Side-chain replacements in a minibinder against Csm2

The surface covered by this binder lay on Csm2, a CRISPR system Cms protein from Coprobacillaceae. It comprised a helical face, with nonpolar and aromatic side chains bordered by charged ones, and a polar loop near the amino terminus.

Target sequence: MSYMYDQKKRSSYQRKKTEEKKEINPYKPITIPLSQYFNDPIELYLPEKKAYKYAKDLLGANNHQMRKVLDGIKEAKAYVEANDFNLAKKTVFVLVAMSAYNAGREPKLKQLYYFVESVINEKSIVSKKDIITLDELFTSIIAYHKQLGGNKNA

Starting sequence of the 92-residue helical binder: MSELRRELREAYERYGEDHARAGTAAVRIAARYPDQWDDDLDADLRHLVDLLQRYLLDDDPASEEGLDVEAVAYKIQFGPEGYEEWARARGR

Backbone model:
């Protein structure tokens, strides 16, 4: 039996933001441990450096949506502190699915999903250090995002 | 015929016994075709994400949560009619 998902349109408030892209993630996936890729605090956390630039990219997401991602990362960090990396890893991988679902419903969240997908994969999250790095990076991204006045609409 | 359906079946064949990977892949693939989401697909994807969160605490694919992830992922791939035939064949 051939099963087809209908082309039923989403609500009139959603835009076909993805039409011109064919769903191409603009962030290249990070294919080395995250703690090795993001290893220089000066290049990460100072004004106009990587965390700041990510925050600018993510202004389509409001503070609540950003906080939900950070909450998942904090949960994973708590599992790292409890010495359960397997559960910590699974926790951040589910964030990828959650972000993908949210982006499918709200095109404004597509860039946040692309960021999450690029930093969380089987090659970037291989030890406890990588989850600690993810927490530190995203915490800095949220601080700049709040400073830059993230979009409150969802 | 649809690229969405083809990609979903490829993901199932690749990750089928790894329910967390299969489920995550299904949601990621569907997110690339948001204008093809009808109400049933949206509900199934939401259900799958909720199940994946619960499955984190139970790493047993034969558990109730693991079987539920597999069933919902299969429903997403094959629709209600194909799912009913699949489920009957597997005692689901």
């Amino acid at each position: 039996m051939s099963y087809m998902y209908d082309q039923k349109k989403r609500s009139s408030y959603q835009r076909k933001k993805t039409e011109e892209k064919k769903e191409i993630n603009p962030y290249k996936p990070i294919t080395i441990p995250l703690s090795q890729y993001f290893n220089d605090p000066i290049e990460l956390y100072l004004p106009e450096k990587k965390a700041y630039k990510y925050a600018k990219d993510l202004l389509g997401a409001n503070n609540h949506q950003m906080r939900k991602v950070l909450d998942g990362i904090k949960e994973a960090k708590a599992y790292v502190e409890a010495n359960d990396f397997n559960l910590a890893k699974k926790t951040v991988f589910v964030l990828v699915a959650m972000s993908a679902y949210n982006a499918g419903r709200e095109p404004k969240l597509k860039q946040l999903y692309y960021f999450v997908e690029s930093v969380i994969n089987e090659k970037s999250i291989v030890s406890k250090k990588d989850i600690i790095t993810l927490d530190e990076l995203f915490t800095s991204i949220i601080a700049y995002h709040k400073q830059l006045g993230g979009n409150k609409n969802a | 015929m649809s690229e969405l359906r083809r990609e979903l079946r490829e993901a199932y064949e690749r990750y089928g016994e790894d329910h967390a990977r299969a489920g995550t892949a299904a949601v990621r693939i569907a997110a690339r075709y948001p204008d093809q989401w009808d109400d049933d697909l949206d509900a199934d994807l939401r259900h799958l994400v909720d199940l994946l969160q619960r499955y984190l605490l139970d790493d047993d694919p034969a558990s109730e949560e693991g079987l539920d992830v597999e069933a919902v992922a299969y429903k997403i791939q094959f629709g209600p009619e194909g799912y009913e035939e699949w489920a009957r064949a597997r005692g689901r």

All structures and outcomes described here were predicted by a model, and none was measured. Each variant was compared with the parent sequence, meaning the best design up to that point. Residues belong to the binder unless assigned to the target.

1. T24I replaced a threonine in helix 2 that rested on target A97. The variant was far superior by the score and became the parent sequence. In a shifted pose, I24 reached target F93, V94 and A97, while L52 gained contact with target V94. A larger side chain without a hydroxyl probably suited this nonpolar patch better.

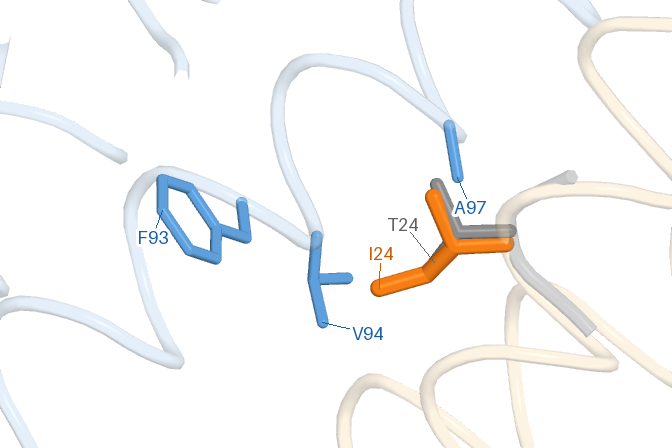
T24I beside target F93, V94 and A97, with the old side chain gray, the new one orange and target residues blue. Only one of the repeated predictions is pictured each time, with dashes for its possible hydrogen bonds; the discussion ignores those that don't recur across predictions.

2. E3H/W37L changed a helix 1 glutamate that grazed target K22 and a loop tryptophan lying against target Y101, G104 and R105. The modelled interaction became much weaker, and the pair was dropped. No reliable pose emerged. Loss of the broad indole surface was a plausible cause, although the replacements were not tested separately.

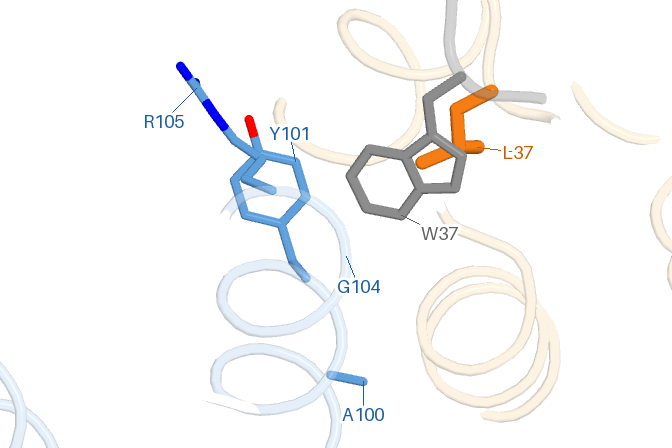
W37L, with the variant laid onto the parent pose, near target A100, Y101, G104 and R105.

3. R28N/L45F altered a helix 2 arginine, which touched target V96 and formed a salt bridge with target E117, and a helix 3 leucine that met target Y101. The combination was computed to be highly unfavorable and was not kept. The binder could not be placed with confidence. Crowding by the phenylalanine was one possibility, but the asparagine, a poor helix former, may also have contributed.

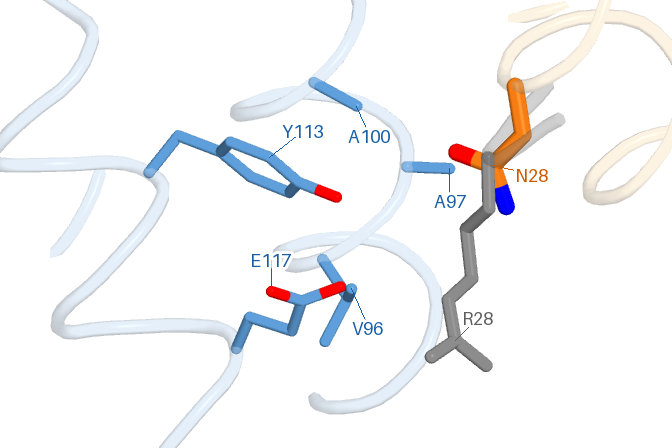
R28N with target V96, A97, A100, Y113 and E117.

4. D35G removed a loop side chain that had no lasting contact with the target. The score was essentially unchanged, and the parent sequence stayed. Glycine made no steady contact either, and packing gained by A31 and P34 may have offset that lost by Q53 and L57.

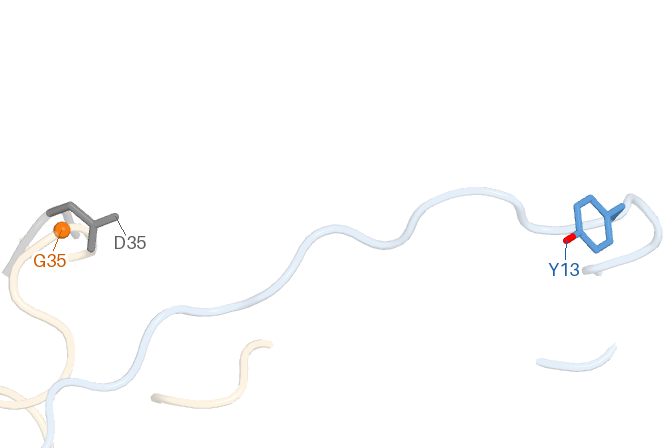
D35G near target Y13.

5. R5D/R28T replaced two arginines: R5 in helix 1 had no stable partner, and R28 engaged target V96 and E117. The modelled interaction grew stronger, and both replacements were carried forward. With the pose shifted, D5 formed a salt bridge with target R15 and a hydrogen bond to its backbone, while T28 only brushed target V96, A100, Y113 and E117. An acid plausibly suited the basic loop, though neither replacement could be credited alone. The salt bridge at position 28 was dispensable in this setting.

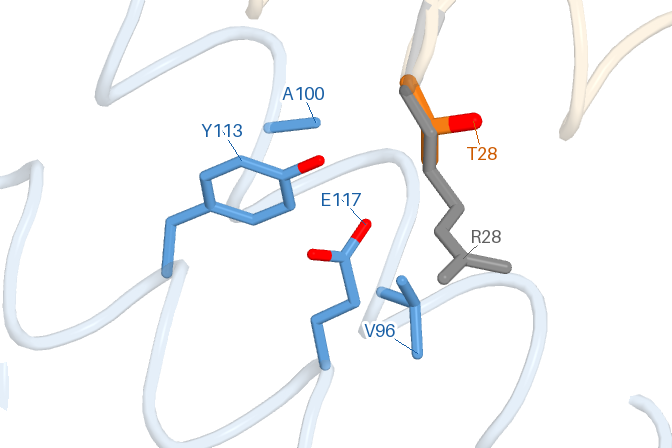
R28T, with the old binder laid onto the new pose, among target V96, A100, Y113 and E117.

6. R46V/L52F changed two helix 3 residues that lay against target Y101 and V94, respectively. This variant was far inferior by the score and was set aside. Both new side chains kept those partners, and Q53 gained contact with target M98, so the contacts did not explain the decline.

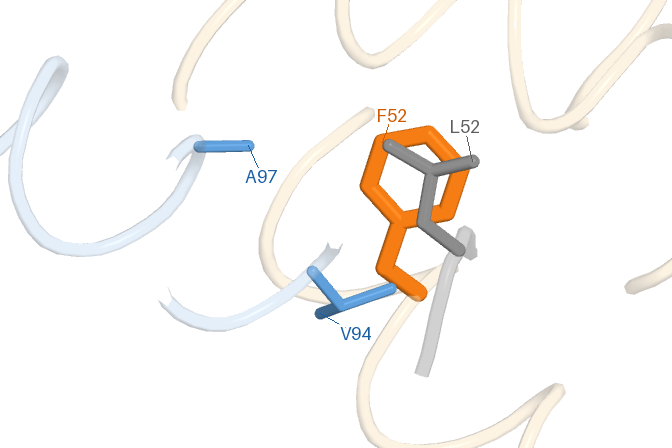
L52F beside target V94 and A97.

7. W37E/E70F exchanged the tryptophan on target Y101, G104 and R105, together with a helix 4 glutamate that made no steady contact. The modelled interaction weakened greatly, and the parent sequence was retained. E37 touched target K16 instead, and F70 found no partner. The binder shifted, gaining contacts with the target's loop but losing others on the helical face, including the hydrogen bond from D42 to target Y101. Together with variant 2, this suggested that the tryptophan helped seat the binder, although neither variant isolated it.

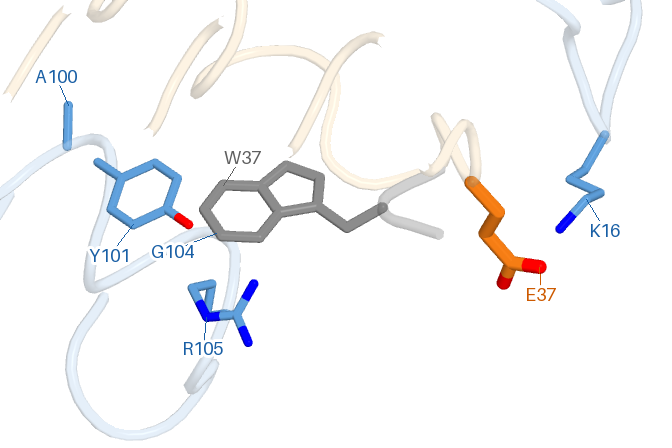
W37E with target K16, A100, Y101, G104 and R105.

8. R32F/A89F replaced a helix 2 arginine that lay against target K22 and shared a backbone hydrogen bond with target E23, and a helix 5 alanine without a regular partner. The pair was computed to be very unfavorable and was discarded. No dependable pose was obtained, leaving it unclear which added ring was poorly tolerated, or whether both were.

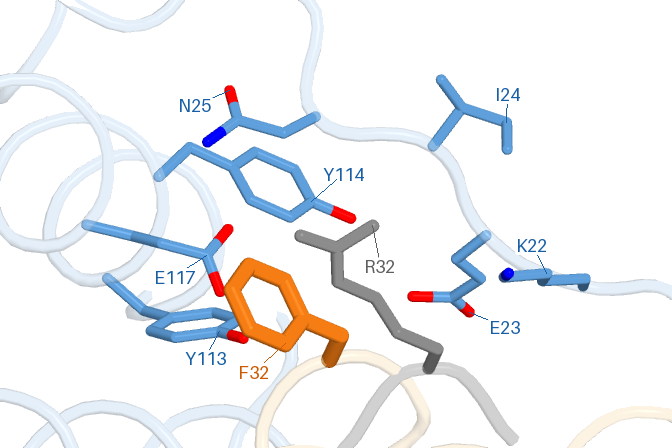
R32F, with the variant laid onto the parent pose, near target residues including K22, E23, Y113 and E117.

9. D5W/D42W replaced two aspartates. D5 paired with target R15, while D42 in helix 3 made a hydrogen bond to target Y101 and a salt bridge to target R105. By the score the variant was markedly inferior, and it went no further. W5 merely skimmed target R10 and Y13, whereas W42 still touched both former partners and hydrogen-bonded to the tyrosine. Both salt bridges were gone, a likely cost that aromatic bulk apparently did not repay.

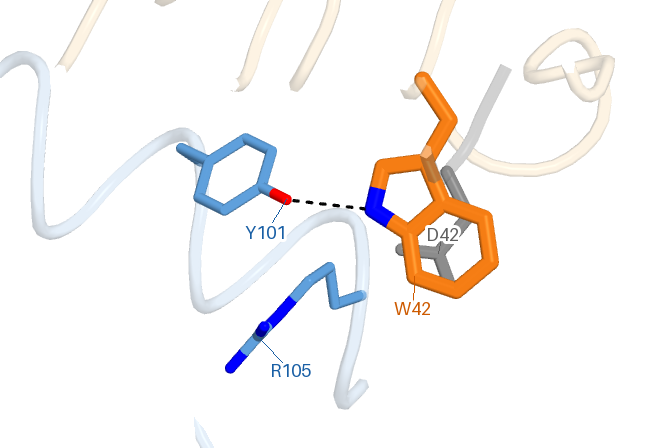
D42W against target Y101 and R105.

10. Q77S shortened a helix 4 glutamine in glancing contact with target Y13 and R15. The replacement was computed to be favorable and entered the parent sequence. Serine made no persistent contact, so no new interaction accounted for the gain. It may have left more room for the target's loop.

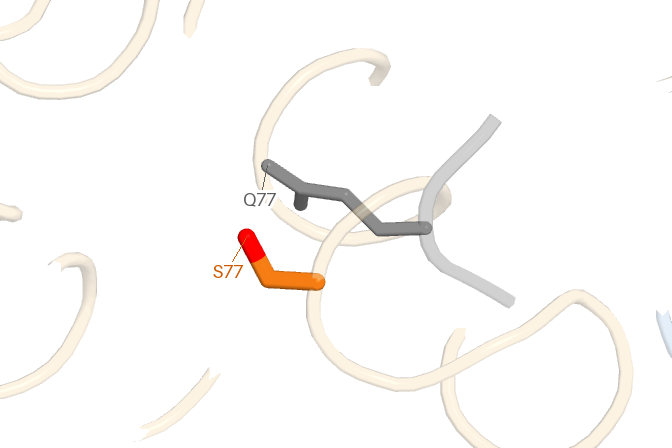
Q77S, with no target residue close enough to be drawn.

11. D44S/P80I altered two residues that met target Y13: a helix 3 aspartate, which also hydrogen-bonded to it, and a helix 5 proline. The modelled interaction got weaker, and neither replacement was kept. Neither new residue held a contact, and L41 also lost its contact with target Y13. The original side chains probably cooperated in holding that tyrosine.

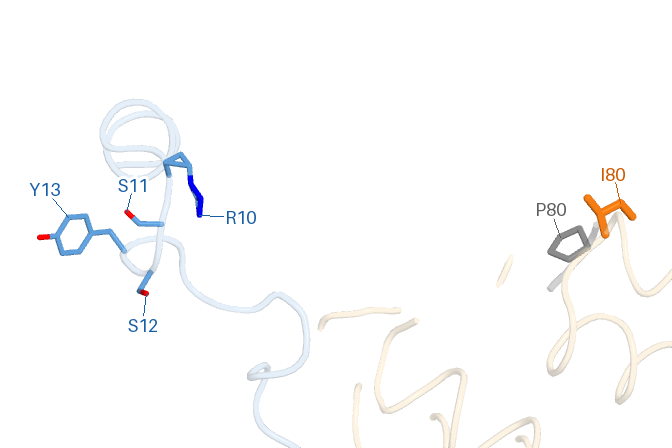
P80I near target R10, S11, S12 and Y13.

12. A20L/D58V changed an alanine in helix 2 and an aspartate in helix 3, neither in steady contact with the target. The variant proved superior by the score and became the parent sequence. L20 reached target K90, while V58 remained unengaged. Elsewhere, Q36 gained a hydrogen bond to target R15, and E81 met target S11. Leucine may have packed along the lysine's hydrocarbon stem, but its contribution was not isolated.

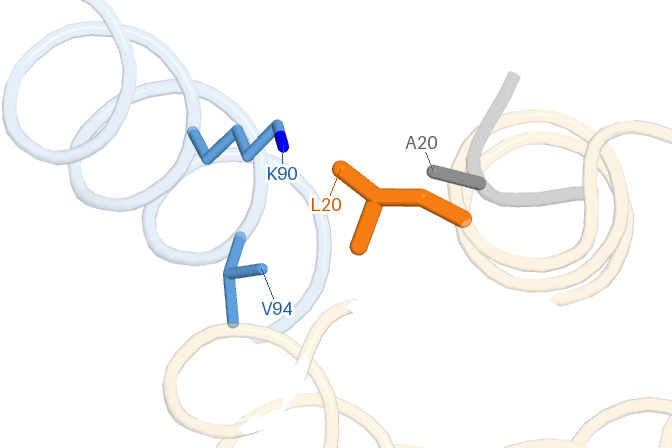
A20L beside target K90 and V94.

13. R46E reversed the charge of a residue that rested on target Y101, close to the likewise positive target R105. The computed effect was neutral, so arginine stayed. E46 still lay against the tyrosine, and the lack of benefit suggested that repulsion between the arginines had cost little.

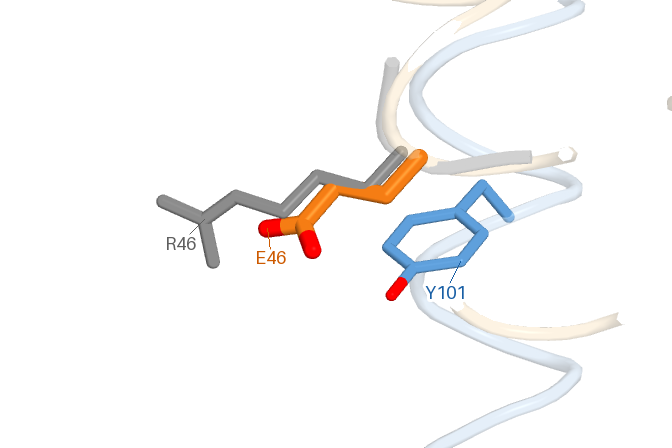
R46E against target Y101.

14. E81K reversed a helix 5 charge that touched target R10 and S11 and hydrogen-bonded to the serine's backbone. The modelled interaction remained about as strong, and the parent sequence stood. K81 kept contact with target S11, with a hydrogen bond between the two backbones, while Q36 lost its bond to target R15. Such backbone bonding needs no particular charge, which may explain the tolerance.

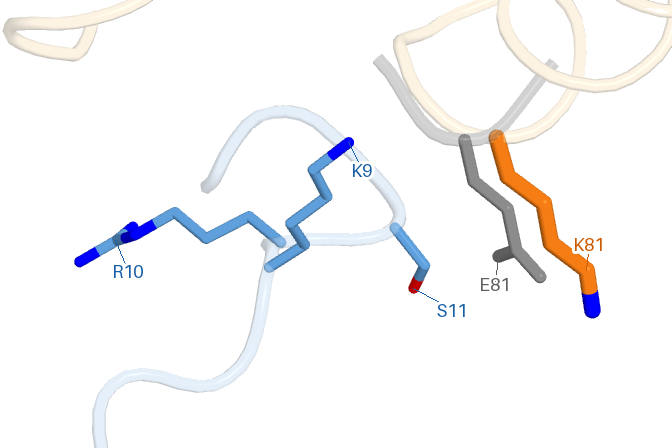
E81K with target K9, R10 and S11.

15. S2R/R32N replaced a serine near the amino terminus that lightly touched target R15, and the arginine beside target K22 and E23. The variant was comparable by the score and was not adopted. The pose shifted, R2 had no stable partner, and Q36 and D38 lost contacts with the target's loop. N32 preserved both the packing and the backbone hydrogen bond, implying that neither required arginine.

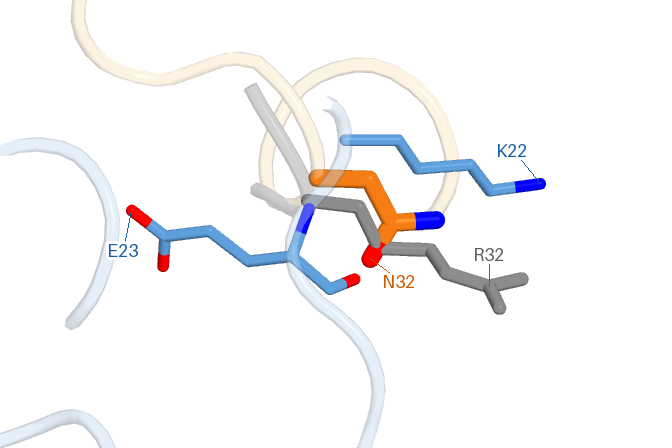
R32N beside target K22 and E23.

The best design was variant 12, carrying R5D/A20L/T24I/R28T/D58V/Q77S. It was far superior to the start by the score, and its interface was predicted with confidence.

Final sequence: MSELDRELREAYERYGEDHLRAGIAAVTIAARYPDQWDDDLDADLRHLVDLLQRYLLVDDPASEEGLDVEAVAYKISFGPEGYEEWARARGR

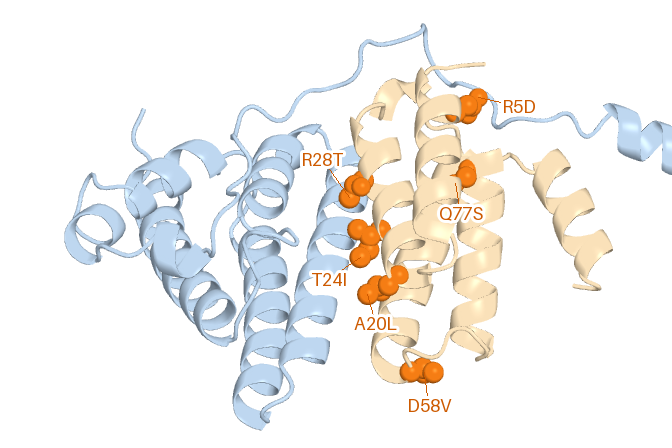
The final complex, with the target pale blue, the binder pale orange and side chains that differ from the start as orange spheres.

The predictions favored nonpolar coverage of the target's helical face. The clearest preference was for isoleucine over threonine at position 24, against target F93, V94 and A97. V27, L45, V49, L52 and L56 extended this surface. With less certainty, paired replacements supported tryptophan at 37 and aspartate at 42 beside target Y101 and R105, leucine at 20 beside target K90, and D44 and P80 around target Y13. Aspartate at 5 accompanied a gain, although its salt bridge was not among the final contacts. A small serine was preferred at 77, while positions 46 and 81 tolerated either charge.

The changes to avoid, according to the predictions, were those that removed W37, exchanged D5 and D42 for tryptophans, or dismantled the contacts around target Y13. Every variant that introduced phenylalanine, including at interface positions 32, 45 and 52, also fared much worse, though always alongside a second replacement.